# Redesigning a minibinder, residue by residue

The target is a cyclic nucleotide-binding domain-containing protein from unclassified Lentisphaerota.

Target sequence: MNIQILENLGLKEVSFDPGTVIIKTGQRTKNVYVLISGKVSMMVGGHQITAVDSPGTIFGEISALLHTDPVADVVTVERSSFYVVEEFLEFLKKNPEAAVSVAQILACRLINMNNHFVHFKEQINGLQKNLQDYVPVFPENYQGIKARKKAPAEKEK

Starting binder: GDEEFSSFFDFNGEDVLEIIKFVLRKSPPYMTEKGAEEIRELLEKLDESPYEDVLEILKEFSDEVRASGNERLSQIVDILIKFFKDFAFSLI

The two are predicted to dock like this:
Amino acid sequence: MNIQILENLGLKEVSFDPGTVIIKTGQRTKNVYVLISGKVSMMVGGHQITAVDSPGTIFGEISALLHTDPVADVVTVERSSFYVVEEFLEFLKKNPEAAVSVAQILACRLINMNNHFVHFKEQINGLQKNLQDYVPVFPENYQGIKARKKAPAEKEK
Amino acid sequence: GDEEFSSFFDFNGEDVLEIIKFVLRKSPPYMTEKGAEEIRELLEKLDESPYEDVLEILKEFSDEVRASGNERLSQIVDILIKFFKDFAFSLI
Repeated sequence: MNIQILENLGLKEVSFDPGTVIIKTGQRTKNVYVLISGKVSMMVGGHQITAVDSPGTIFGEISALLHTDPVADVVTVERSSFYVVEEFLEFLKKNPEAAVSVAQILACRLINMNNHFVHFKEQINGLQKNLQDYVPVFPENYQGIKARKKAPAEKEK
Repeated sequence: GDEEFSSFFDFNGEDVLEIIKFVLRKSPPYMTEKGAEEIRELLEKLDESPYEDVLEILKEFSDEVRASGNERLSQIVDILIKFFKDFAFSLI
């Protein structure tokens, strides 16, 4: 997100020392954090997945929008400062430029996740050579384990 | 929102784990009897473990099978590790 959209909105600003867990796997957060400065590590089970230091990076928005559990820890690597939004949906309703920015970010994440799936399938199929019919059923698996595989509309092509 | 809305969108790490288990169950037909036993043991360990342990379990397994000479199985598991990381990054 362009951090300038958030300037002068009177948002709460917080700073955390290195090693602070601001989002914990499996614990739904009410707060959305937007990085002003510093660096965070995303971790699962003590293992770093990636590290992010770009101002305007948002954390916790998916959990706040969809009431889902976080799938990774967000941990500060160095002293870091954030804008904090406690009522995220109300904040977006009052700040349409921020809402458009969040929508653009989520659209980019959708494209990136789709590209990760395509690449993942290519890598698996390539290593399993001679298993050319192997295709994981990713969309149904992501949308719920209980859902039956009924996608006649998806088979129209 | 309310509990009904949250229930519809309660997407969690179980879904990622089920994809990983699916790929492991479909692992190559050329696997040795020892490799097939190791996958079965891995699947049992994944079934018994919380989401937070999945990455460590997969990393340890990949290292063990690589050290025992099963490079193809270690490569499959390394791809699963990357998929897990990409998924977790996309949803945080």

All structures and outcomes here are computed predictions, not laboratory measurements.

## Round 1: F89Y and S90E

In binder helix 5, F89 rests on target M42 and T50, and S90 on target M113. How should binding with F89Y and S90E compare with the start?

Prediction: Likely improved. This design becomes the current lead.

Y89 keeps the same partners. E90 forms a salt bridge and a backbone hydrogen bond with target R109, and hydrogen bonds with N112 and H116. The pose shifts, bringing binder I19 against target F120. Glutamate's reach and charge plausibly suit this polar patch, though neither replacement is tested alone.

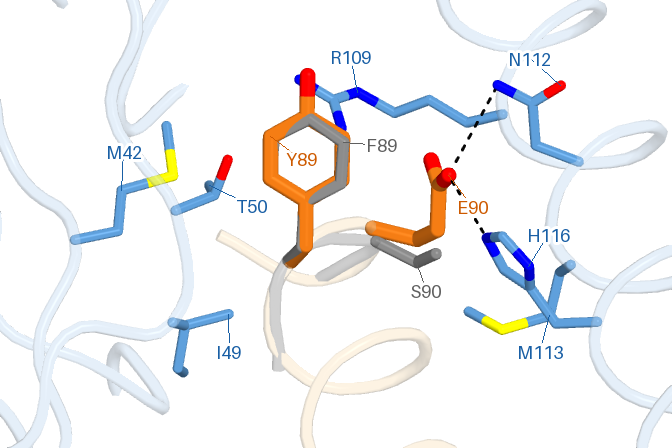
S90E and F89Y near target M42, T50, R109, N112 and H116, with old side chains gray, new ones orange and target residues blue. Dashes in these pictures mark polar contacts in a single prediction; only those that persist from model to model count as bonds in the text.

## Round 2: D2E, E56Q and K85E

Binder D2 (helix 1) has no stable partner, E56 (helix 4) touches target H47, and K85 (helix 5) touches target I49. Is this variant likely to gain or lose affinity?

Prediction: Likely neither; affinity probably holds. The lead is unchanged.

The pose moves, but all three positions keep their contact patterns. Target I49 may meet mainly the carbon stem of residue 85, which lysine and glutamate both supply.

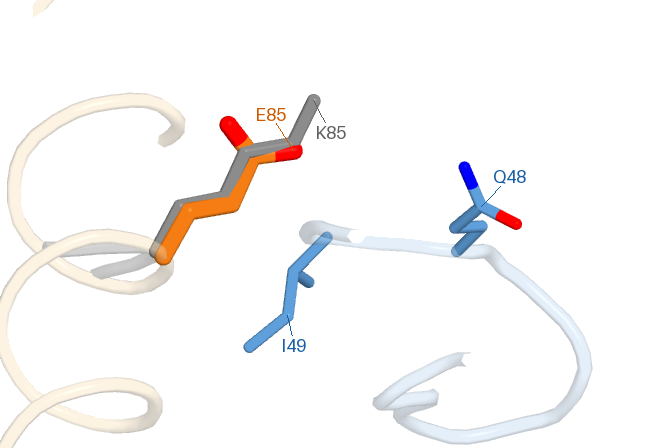
K85E beside target Q48 and I49.

## Round 3: D2E and I79F

Binder D2 lacks steady contacts, while I79 in helix 5 nestles against target F120, Q123 and I124. Will D2E and I79F let the binder engage more strongly?

Prediction: No, far less strongly. Both are dropped.

F79 keeps those neighbours in a shifted pose, and binder F87 reaches target F117. Since D2E was tolerated in round 2, suspicion falls on I79F, whose rigid ring may fit poorly where isoleucine sat.

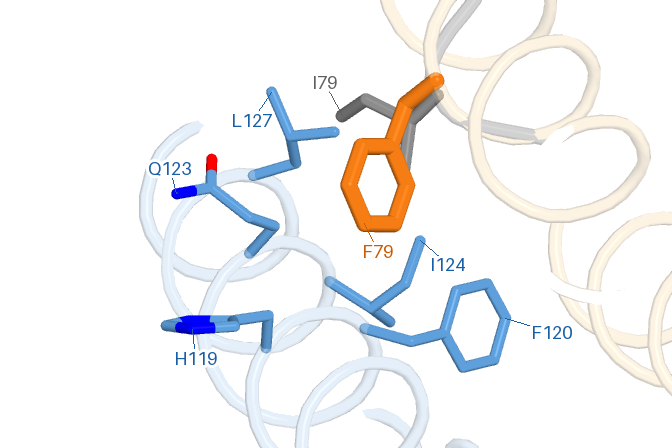
I79F among target F120, Q123, I124 and L127.

## Round 4: I19A, E56D and K85A

Binder I19 (helix 2) touches target F120, while E56 and K85 meet target H47 and I49, respectively. If we shorten all three, should the binder improve?

Prediction: No, expect a decline. The lead stays.

A19 loses steady contact, while A85 still touches target I49. In the altered pose, target H47 gains a hydrogen bond from D56 and packing from binder K59. Lost hydrophobic contact at position 19 may outweigh these gains, but the effects cannot be separated.

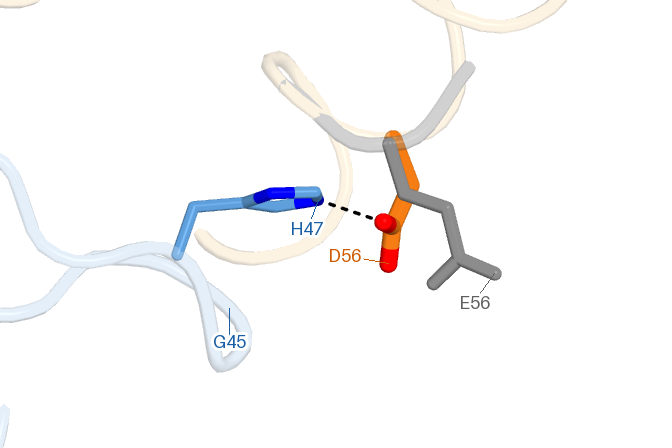
E56D near target G45 and H47.

## Round 5: F9M, V23T and R72M

Binder loop residue F9 contacts target L66, V23 (helix 2) contacts target F120 and I124, and R72 (helix 5) contacts target L131. Is this variant an improvement over the current lead?

Prediction: No, it is on par, and is not kept.

M9 has no stable partner, T23 retains only target F120, and M72 switches to target L127. As the pose adjusts, binder I19 leaves target F120 and binder F87 meets target F117. The losses may be minor or offset by the new packing.

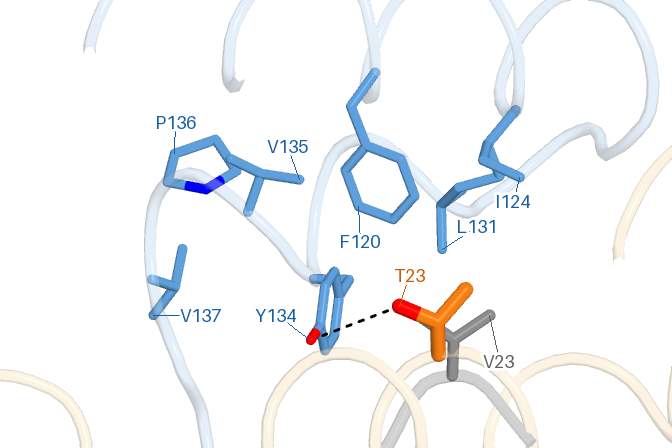
V23T near target F120, I124 and L131.

## Round 6: Y30E and D86G

Binder loop residue Y30 lies against target L131 and V135, and D86 (helix 5) against target H116. What binding outcome is expected from Y30E with D86G?

Prediction: Likely impaired relative to the current lead, which stands.

The pose shifts, E30 makes no lasting contact, and G86 only grazes target H116. Both replacements remove packing surface, and glycine can also destabilize a helix, so either could contribute.

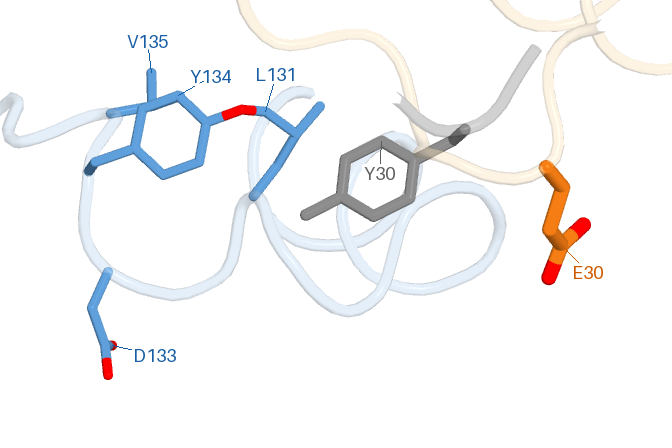
Y30E near target L131, Y134 and V135.

## Round 7: D86K and F87M

In binder helix 5, D86 touches target H116 and F87 touches target M113. Are D86K and F87M likely to raise or lower affinity?

Prediction: Likely to raise it. Both enter the lead.

K86 stays on target H116, while M87 spans M113, H116 and F117. In the new pose, binder F11 reaches target M113 and binder F83 reaches target H116. The backbone hydrogen bond to target R109 passes from binder E90 to Y89, and binder I92 loses its backbone bond to target G60. Flexible methionine may fit this surface better than a ring, though K86 may also help.

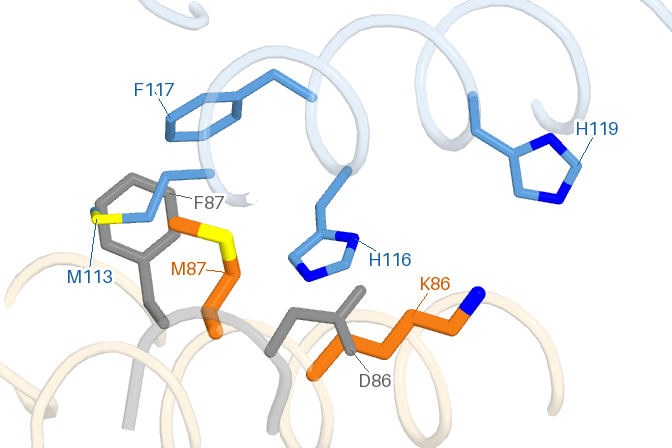
F87M and D86K beside target M113, H116 and F117.

## Round 8: K26H and K85L

Binder K26 (helix 2) just brushes target Q128, and K85 leans on target I49. Will K26H and K85L strengthen engagement?

Prediction: No, weaker engagement is expected. Neither is kept.

H26 meets target V137 and L85 remains on I49. The shifted pose brings binder Q75 onto target L127, but binder Y51 loses its hydrogen bond to the backbone of target V71, and binder E56 leaves target H47. This mixed exchange reveals no clear cause.

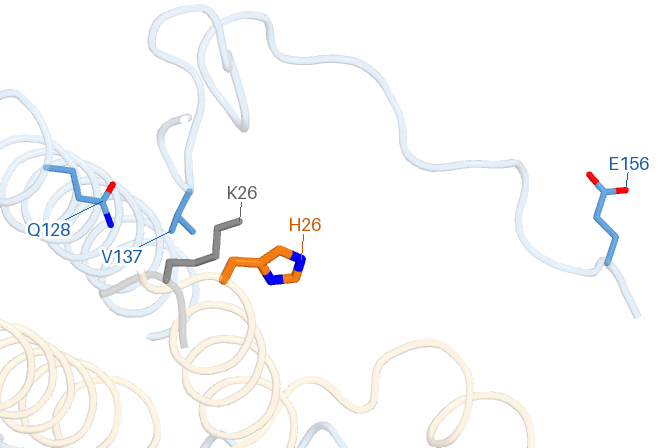
K26H with target Q128 and V137.

## Round 9: F8I and P28I

Binder loop residue F8 has no steady partner, and P28 (helix 2) only skims target Q128. If both become isoleucine, should we expect improvement?

Prediction: No, expect no meaningful change. The lead stays.

Neither isoleucine holds a contact. Binder K26, S27 and Y30 pick up target Y134, L131 and N130, respectively, while binder V23 loses target I124. Both edited sites seem peripheral to the interface.

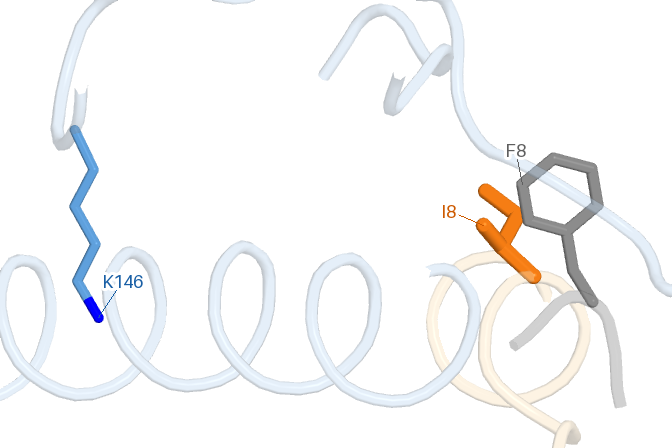
F8I with target K146.

## Round 10: F83H and K85D

In binder helix 5, F83 sits among target H116, F117 and F120, and K85 touches target I49. Does F83H with K85D improve on the current lead?

Prediction: No, it is a large step backward, and is discarded.

The binder cannot be placed reliably, so its new contacts are unknown. Histidine may be too polar for this aromatic cluster, and aspartate is short and a poor helix former. Either could be responsible.

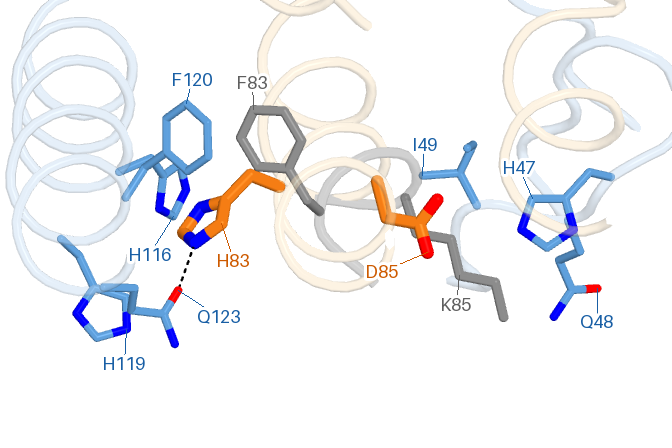
F83H and K85D with target I49, H116 and F120.

## Round 11: S6W, I76N and I92L

Binder S6 (helix 1) hydrogen bonds to the backbone of target L66. I76 (helix 5) touches target L127, and the terminal I92 touches target M42 and A72. How is binding expected to fare with all three replaced?

Prediction: Likely severely impaired. The lead stands.

W6 loses the hydrogen bond, N76 stays against target L127, and L92 retains only M42. The pose shifts, parting binder F9 from target L66 and binder F83 from target H116. Polar asparagine against leucine is one plausible cost among several.

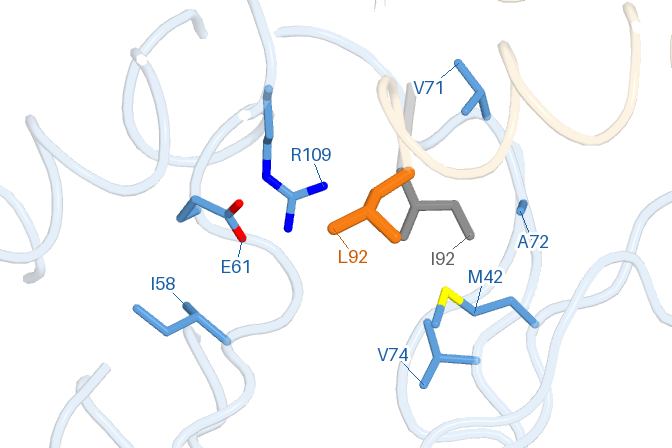
I92L near target M42, A72 and R109.

## Round 12: S27M and I92S

Binder S27 (helix 2) scarcely reaches target Q128, while I92 rests on target M42 and A72. Is the S27M, I92S variant likely to gain or lose affinity?

Prediction: Likely to gain affinity. It becomes the current lead.

M27 settles against target L131. S92 gives up the old packing for a backbone hydrogen bond to target R109, and binder E90 regains its own. Methionine's hydrophobic reach may help, as may a small terminal residue that lets the backbone approach the arginine.

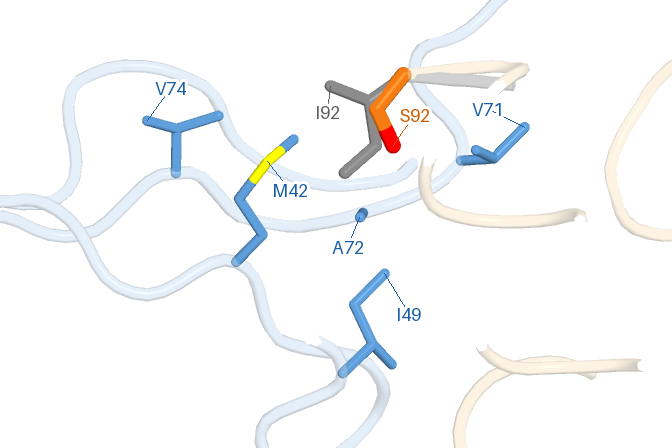
I92S near target M42, A72 and V74.

## Round 13: F5Y and L55A

Binder F5 (helix 1) makes no stable contact, and L55 (helix 4) presses on target H47. Will F5Y and L55A make the binder hold more strongly?

Prediction: No, less strongly. Both are set aside.

Y5 finds no partner, and A55 still touches target H47, though alanine probably covers less of its ring. Binder Y30 also loses target L131, and binder Y51 loses target T25 and its bond to the V71 backbone.

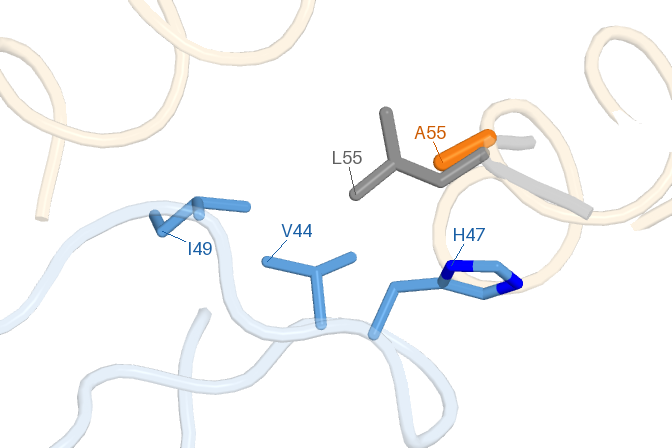
L55A near target V44, H47 and I49.

## Round 14: F5W, D10F and I76L

Binder F5 and loop residue D10 lack steady partners in the current lead, while I76 touches target L127. If we introduce F5W, D10F and I76L, should the binder improve?

Prediction: Yes, improvement is expected. All three are kept.

F10 now lies against target M113 and F117, L76 keeps L127, and W5 has no lasting contact. The new aromatic packing is a plausible, unisolated cause. The pose shifts, binder F11 leaves target M113, and binder Y51 loses the same contacts as in round 13, suggesting that those are dispensable.

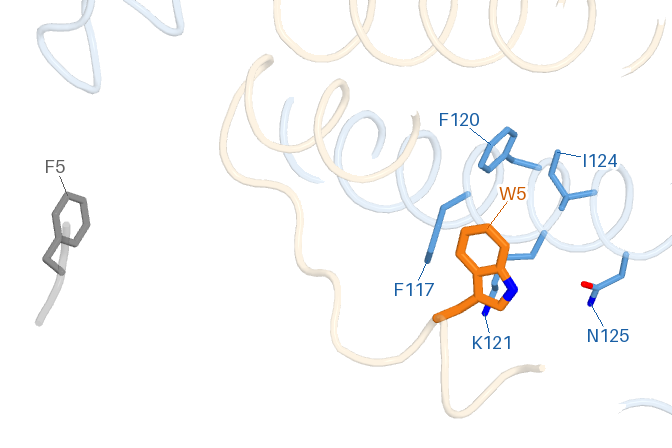
F5W near target F117, F120 and I124, with the old binder laid onto the new pose.

## Round 15: E52K and S62R

In binder helix 4, E52 grazes target V44 and G45, and S62 has no stable partner. Is E52K with S62R an improvement for binding?

Prediction: No, it is on par. The lead is unchanged.

K52 remains a glancing contact and R62 finds none, although binder F83 regains target H116. Charge probably matters little at these marginal sites.

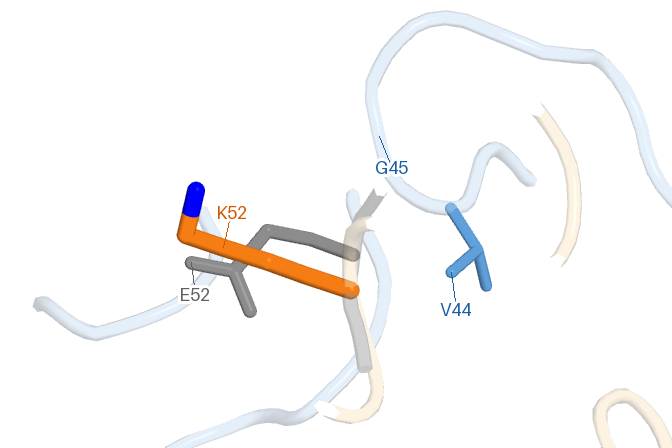
E52K beside target V44 and G45.

## The final design

The round 14 design is the best overall, with predicted binding far better than the start. It carries F5W, D10F, S27M, I76L, D86K, F87M, F89Y, S90E and I92S.

Final sequence: GDEEWSSFFFFNGEDVLEIIKFVLRKMPPYMTEKGAEEIRELLEKLDESPYEDVLEILKEFSDEVRASGNERLSQLVDILIKFFKKMAYELS

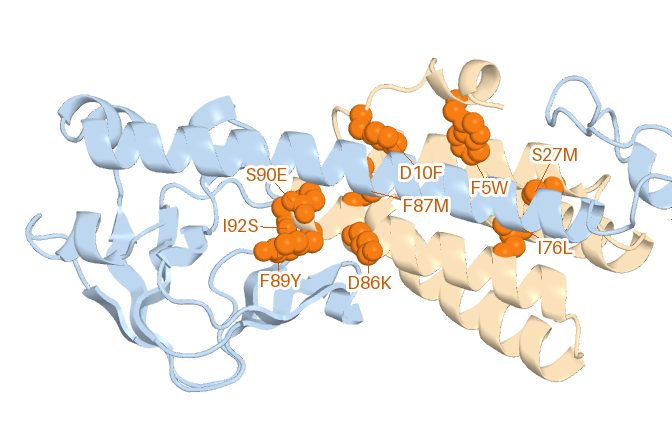
The final complex, with the target pale blue, the binder pale orange and side chains that differ from the start as orange spheres.

## What this target wants

The predictions favor an interface centred on binder helix 5, although grouped replacements leave each position's preference an inference. Hydrophobic L76, I79, L80, F83 and M87 cover the target's helical face from M113 through F117 and F120 to L127. Binder F10, I19 and V23 reinforce this patch, and Y30 extends it to target L131.

At the binder's end, the predictions favor glutamate at 90 for target N112 and H116, and a small residue at 92 with backbone bonding to target R109. On the target's strands, they favor aromatic binder residues 84 and 89 against V44, M42 and T50, and leucine at 55 against H47.

Changes to avoid in the binder, judging by variants predicted to bind worse, include a bulky ring at 79, polar residues at 76 or 83, alanine at 19 or 55, glutamate at 30 and glycine at 86. No variant replacing K85 comes out ahead, so lysine remains the safest choice there.